A leucine on a strand of the target, a bacterial ChrR-like cupin domain-containing protein, lay at the heart of the modelled site, where two loops of a nanobody (VHH) converged on it.

Target sequence: MSLDRPPVPYHDLDLSEGWEQVPGGAPGVEQKMLSDVLDEEAKRGVRTRLIRFRPGTVAPDVFLHDYWEEVYLIEGTLIMGCDREGRGGSAHAAPGYACRPPGTPHGPFASPQGCLFFEIQYYA

Starting nanobody: QVQLVESGGGLVQAGGSLRLSCAASGFTFRLYAHAWYRQAPGKQRELVAAIFIGGNTFYADFVKGRFTISRGNAKNTVYLQMNSLSVEDTAVYYCATYEKRGGGLVLTYWGQGTQVTVSS

Predicted starting complex, target first:
Amino acid sequence: MSLDRPPVPYHDLDLSEGWEQVPGGAPGVEQKMLSDVLDEEAKRGVRTRLIRFRPGTVAPDVFLHDYWEEVYLIEGTLIMGCDREGRGGSAHAAPGYACRPPGTPHGPFASPQGCLFFEIQYYA
Amino acid sequence: QVQLVESGGGLVQAGGSLRLSCAASGFTFRLYAHAWYRQAPGKQRELVAAIFIGGNTFYADFVKGRFTISRGNAKNTVYLQMNSLSVEDTAVYYCATYEKRGGGLVLTYWGQGTQVTVSS
Repeated sequence: MSLDRPPVPYHDLDLSEGWEQVPGGAPGVEQKMLSDVLDEEAKRGVRTRLIRFRPGTVAPDVFLHDYWEEVYLIEGTLIMGCDREGRGGSAHAAPGYACRPPGTPHGPFASPQGCLFFEIQYYA
Repeated sequence: QVQLVESGGGLVQAGGSLRLSCAASGFTFRLYAHAWYRQAPGKQRELVAAIFIGGNTFYADFVKGRFTISRGNAKNTVYLQMNSLSVEDTAVYYCATYEKRGGGLVLTYWGQGTQVTVSS
């Protein structure tokens, strides 16, 4: 069996509260975890979550992962390719999509008006 | 103090080979991921290859099997063997380090760069 992932029954999501800080992320980068069986030491599994950037968020770091990452921008605007203070770059309004193979650097990001996206991370 | 010092660049004819080295100091080498990036004039700096903490490697599509990243933990050095070079590989090549944090591997330090020039 390649994936051991418990079922999650259908339920409504409350997007107004219950957000938690992404570990190691910039202030204002928050998550709602939907399912997390990603094991970075064993190099297997998958994680799905919602990510929110609160209005005014700047995420100044450039990240690199050895897993696949797909993002779907549901709402708002995400600036990509800005400097560490969130200046410059290009703005992308929802809806949007990106698939990042392992080793694809990404960041910095900014979101002056805020945004919401779905994120799935997995080893293939 | 953290230092990354690239060497091995230079002028080479198309079809030729170069081996870049990146000597690292000031941190515990085996605890970091490393990468080579390049930047041609007027272009954005782009990932060429990465070697992760566990030893897995990744290459940009344009590498097409021509380059090999490796590391010598005893020598605190990251290498990039570049074969079958073409004019499109002309760029300044940079060594970079990534520190593991809760959100993933975060780009932390850059070297000064070494010029690679491929003549037709």

That leucine, L64, and its neighbours from D61 to D66 met the binder's CDR2 and CDR3, while target loops bearing P23, P102 and P105 supplied further contacts. Residues are numbered sequentially along each chain, not by an antibody scheme, and every change was made in the binder. All structures and outcomes were computed, and none was confirmed by experiment. Each variant was compared with the baseline, the best design up to that point.

## Trial 1: G104W

G104 in CDR3, which only grazed target F63 and H65, became tryptophan. Predicted binding deteriorated sharply, and the change was dropped. The variant could not be placed reliably on the target, possibly because so large a ring did not fit the loop as it stood.

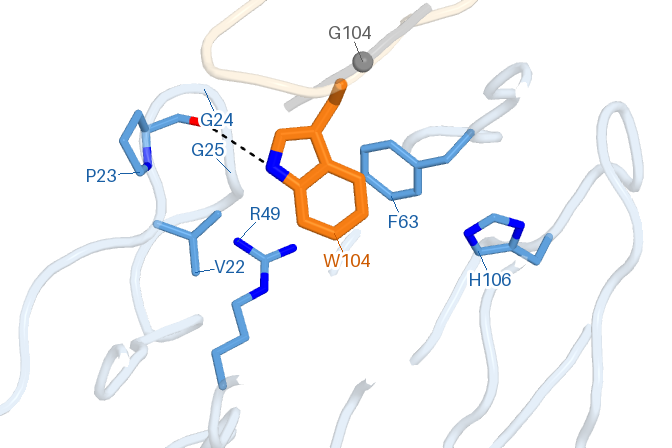
G104W beside target V22 to G25 and F63, with the old side chain gray, the new one orange and target residues blue. Throughout, dashed lines are the polar contacts of just the one model drawn; some don't hold up in repeat predictions, and the text doesn't count them.

## Trial 2: G103E

Binder G103 in CDR3, whose backbone hydrogen-bonded to that of target P23, became glutamate. The change was predicted to benefit binding and entered the baseline. E103 lay against target P23, formed salt bridges with R47 and R49, and made a backbone hydrogen bond to Y67. Pairing a negative charge with the two arginines probably explained the gain.

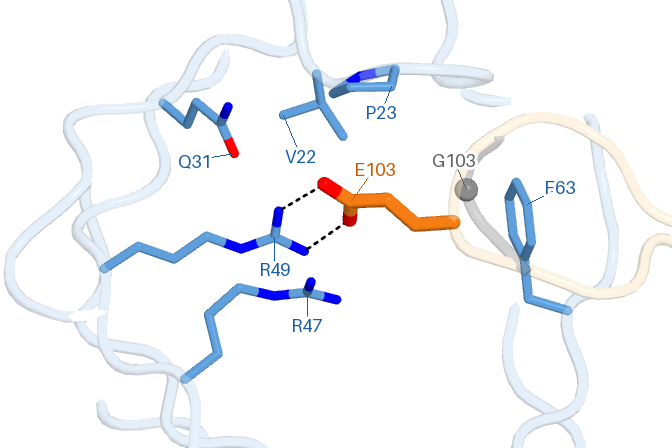
G103E with target P23, R47 and R49.

## Trial 3: G104F

Phenylalanine replaced G104, then in faint contact with target F63, L64 and H65. The resulting binder outperformed the baseline in the prediction and was carried forward. F104 packed against target F63 and the V22 to G25 loop, while binder E103 gained contact with target V22 and lost its bond to Y67. A side chain smaller than tryptophan may have usefully filled the space beside F63.

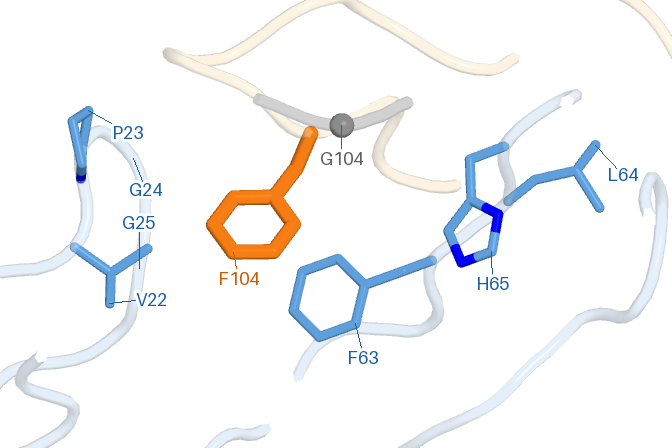
G104F with target V22 to G25 and F63 to H65.

## Trial 4: F104N and V106I

F104, which covered target V22 to G25 and F63, became asparagine, and V106, resting on target D61 and F63, became isoleucine. The variant was predicted to bind about as well, and the baseline stood. N104 kept only the F63 contact, and I106 kept both of valine's partners. The ring's contacts with the target loop thus seemed dispensable, unless the two changes offset each other.

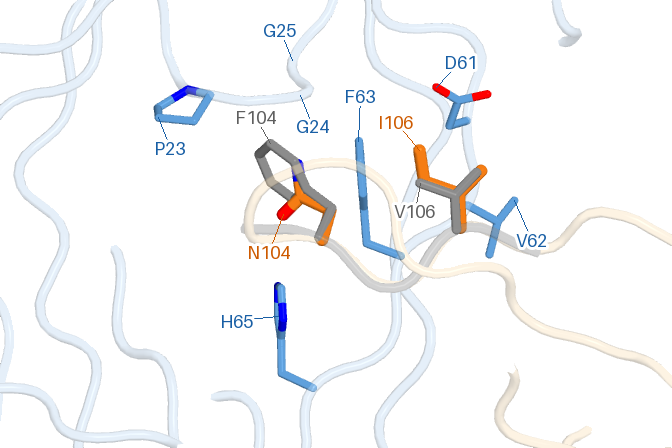
F104N and V106I with target P23 to G25, D61 and F63.

## Trial 5: L107G

L107 in CDR3 met target V62 through both packing and a backbone-to-backbone hydrogen bond. With glycine in its place, the target was expected to be held far more weakly, so leucine stayed. No dependable model of the complex emerged. Glycine removes the side chain and loosens the backbone, either of which could have undermined pairing with the target strand.

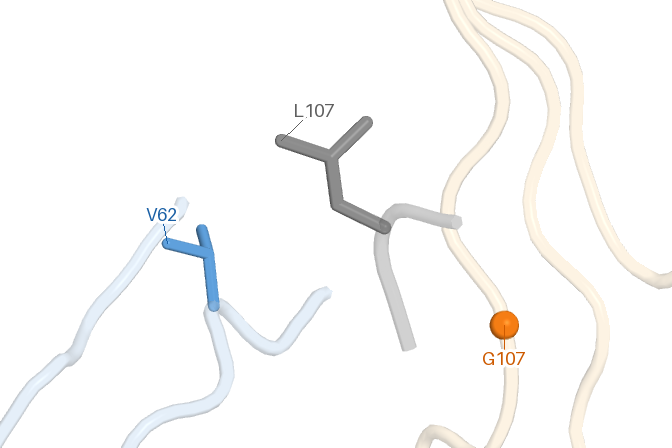
L107G laid onto the earlier design's pose, beside target V62.

## Trial 6: G102L and L107M

Binder G102, which skimmed target P23 and G24, became leucine, and L107, paired with target V62, became methionine. Computed binding deteriorated greatly, and neither change was kept. L102 packed against P23 and G24 and M107 preserved the V62 contacts, but binder E103 lost its contact with target V22 and a backbone hydrogen bond to P23. The new leucine may have displaced the loop, although the two effects could not be separated.

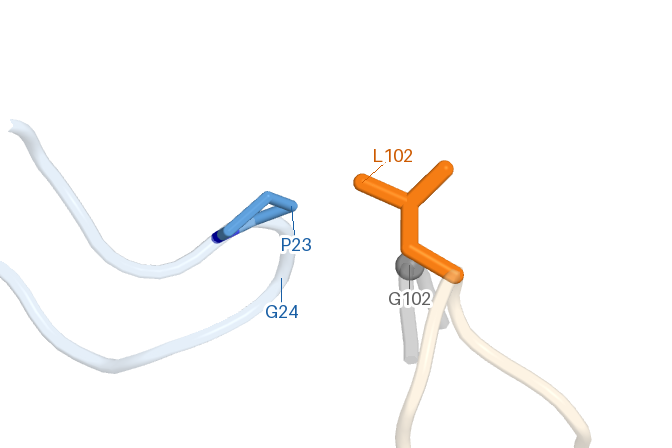
G102L with target P23 and G24.

## Trial 7: E103R

Arginine replaced E103, which touched target V22, hydrogen-bonded to P23 and formed salt bridges with R47 and R49. The change was predicted to be highly detrimental to binding and was discarded. The modelled arrangement was too uncertain to assign contacts, but repulsion from the two target arginines was a likely cause.

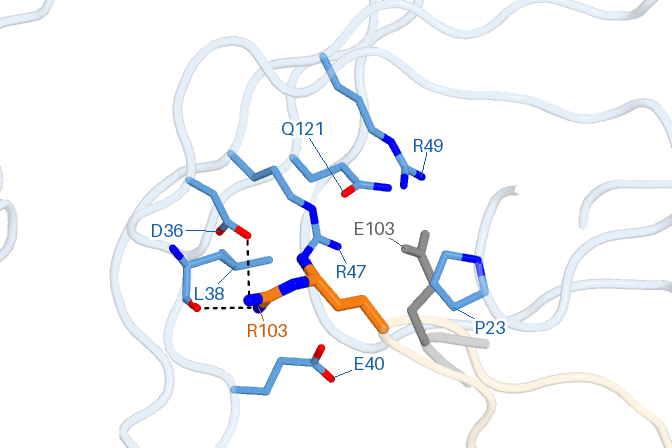
E103R with target P23, E40, R47 and R49.

## Trial 8: R101I

R101 in CDR3 became isoleucine. It had formed a salt bridge with target D61 in the starting design, but now only brushed D61, P23 and G24. The binder bearing R101I underperformed the baseline in the prediction, and arginine was retained. I101 stayed in marginal contact with P23 and G24 alone, so a loose attraction to the acidic D61 may have been lost.

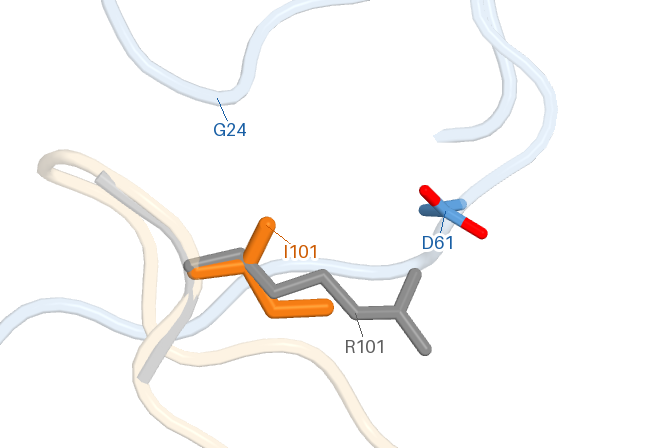
R101I with target G24 and D61.

## Trial 9: L31E

L31 in CDR1, which had no consistent contact with the target, became glutamate. The variant was predicted to bind worse and was set aside. E31 likewise made no lasting contact, and a hydrogen bond between binder N56 and target D66 disappeared. Contacts at position 31 did not explain the result.

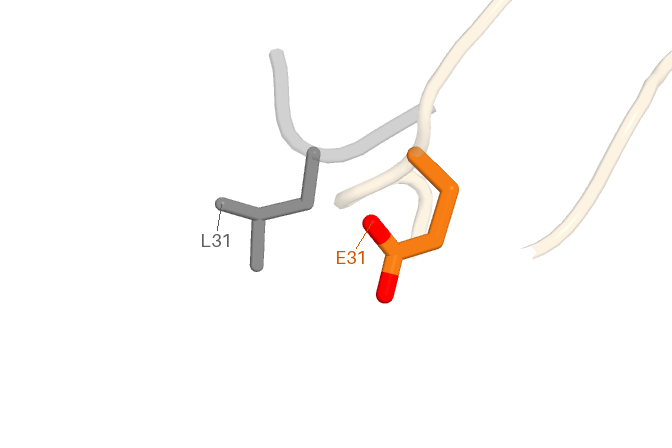
L31E, with no target residue near enough to be drawn.

## Trial 10: Y98I and G102L

In CDR3, Y98, which lay against target L64, became isoleucine, and G102, lightly touching target P23 and G24, became leucine. Were both adopted, the target was expected to be held much more weakly, so the baseline remained. I98 still reached L64 and L102 packed against P23 and G24, but binder F52 lost target L64 and H65, and binder L47 shifted from target P105 to G103. The interface appeared to have moved, and either change could have been responsible.

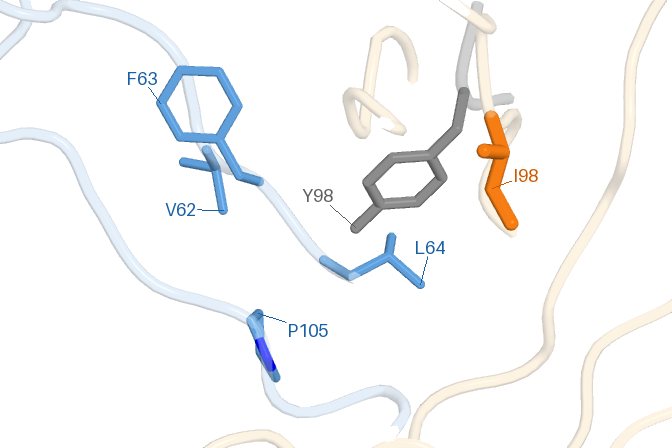
Y98I with target V62, F63, L64 and P105.

## Trial 11: Y32N and F58V

Y32 in CDR1, without a regular target partner, became asparagine, and F58 in CDR2, which rested on target D66, P102 and G103, became valine. Predicted binding improved, and both changes joined the baseline. N32 also lacked a partner, V58 kept target P102 and G103, and binder Y98 gained contact with target F63. A smaller residue at 58 may have let the binder settle better, but neither change was tested alone.

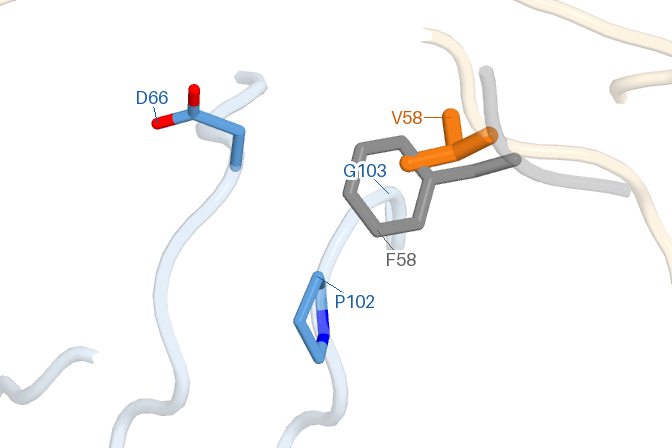
F58V with target D66, P102 and G103.

## Trial 12: A50S

A50 in CDR2, just within reach of target L64, became serine. The change was computed to be detrimental to binding and was not kept. S50 remained at the fringe of L64, and binder Y98 lost target F63. A hydroxyl may have been poorly suited to this nonpolar setting.

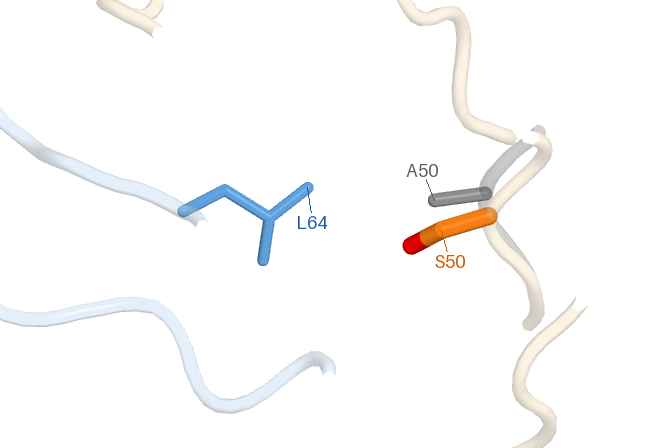
A50S with target L64.

## Trial 13: V106I

V106, packed against target D61 and F63, became isoleucine, this time alone. In the prediction the binder performed like the baseline, which kept valine. I106 touched the same two residues, suggesting that the extra carbon was accommodated but added little.

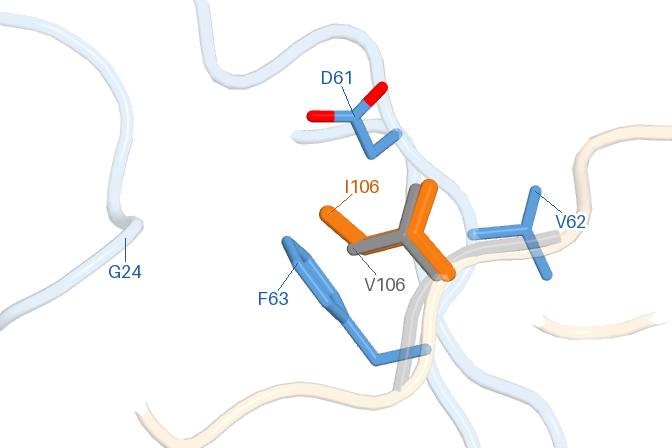
V106I with target D61, V62 and F63.

## Trial 14: Y98G

Glycine replaced Y98, which now spanned target F63 and L64. The variant was predicted to bind far worse and was rejected. G98 made no sustained contact, and binder N56 lost its bond to target D66. Binder L105 and L107 closed onto L64, and binder Y37 onto target P105, but these contacts apparently could not replace the aromatic ring.

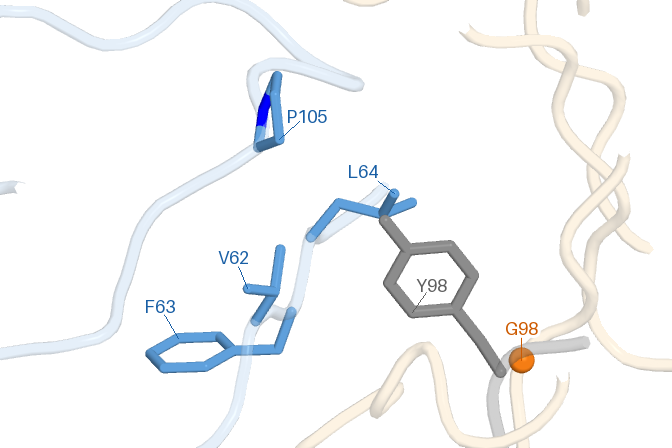
Y98G with target V62 to L64 and P105.

## Trial 15: F52N

F52 in CDR2 lay across target L64, H65 and D66. With asparagine there, the modelled hold on the target was much weaker, so phenylalanine stayed. N52 hydrogen-bonded to target D66 and touched target G103 but left L64 and H65, and binder N56 lost its own bond to D66 as other contacts shifted. A polar contact seemed a poor exchange for broad nonpolar packing.

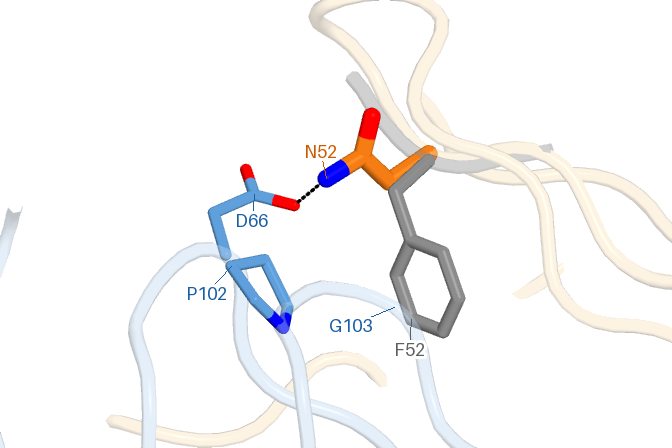
F52N with target D66, P102 and G103, the old binder laid onto the new pose.

## Trial 16: L107W

L107, still packed against and hydrogen-bonded to target V62, became tryptophan. Predicted binding deteriorated, and the baseline was unchanged. W107 kept the backbone bond but lost the packing, and binder Y98 lost target F63. The bulky ring probably could not sit against V62 as leucine did.

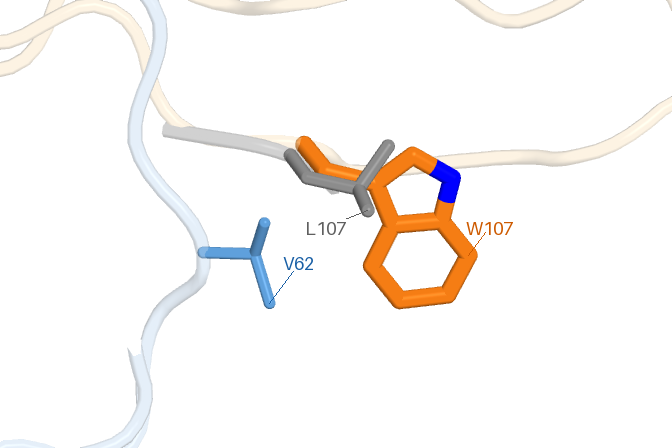
L107W with target V62.

## Trial 17: Y98A

Y98, in contact with target F63 and L64, became alanine. The change was predicted to be strongly detrimental to binding and was dropped. A98 reached only L64, binder L47 moved from target P105 to G103, and binder V58 lost target G103. As with glycine, a small residue probably left a gap around which the interface rearranged.

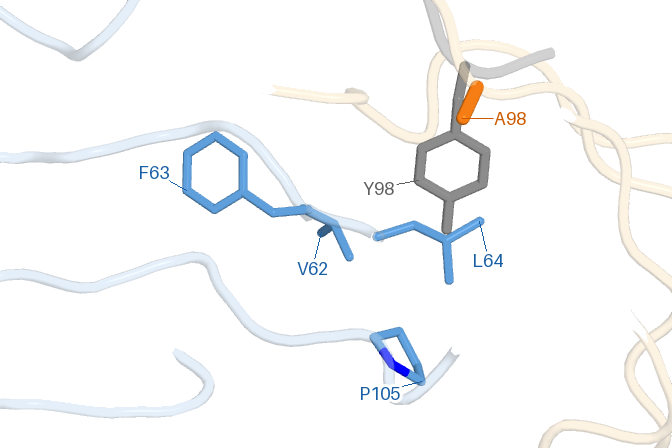
Y98A with target F63, L64 and P105.

## The best design and what the target favored

The best design was that of trial 11, which carried Y32N, F58V, G103E and G104F. It ranked far above the start in predicted binding, and its interface was modelled with confidence.

Final nanobody: QVQLVESGGGLVQAGGSLRLSCAASGFTFRLNAHAWYRQAPGKQRELVAAIFIGGNTVYADFVKGRFTISRGNAKNTVYLQMNSLSVEDTAVYYCATYEKRGEFLVLTYWGQGTQVTVSS

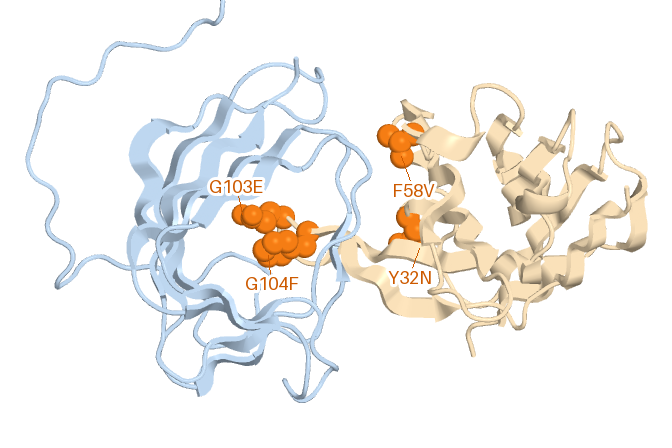
The final complex, with the target pale blue, the binder pale orange and the side chains that differ from the start as orange spheres.

The predictions favored a binder that surrounded target L64 with aromatic side chains, F52 and Y98, and paired its CDR3 backbone with the target strand through L105 and L107. Leucine was the best residue tried at 107, against target V62. They also favored glutamate at binder 103, facing target R47 and R49, and phenylalanine at 104 beside target F63, where asparagine also served alongside I106. Valine and isoleucine were interchangeable at 106, and valine sufficed at 58 when accompanied by N32.

The predictions disfavored arginine at binder 103, small residues at 52 or 98, and glycine or tryptophan at 107. Tryptophan at 104, tried only before E103 was present, fared badly, as did both variants containing G102L, although that change was never isolated. Smaller predicted losses with L31E, A50S and R101I argued for care in altering charge or polarity even at positions with little or no target contact.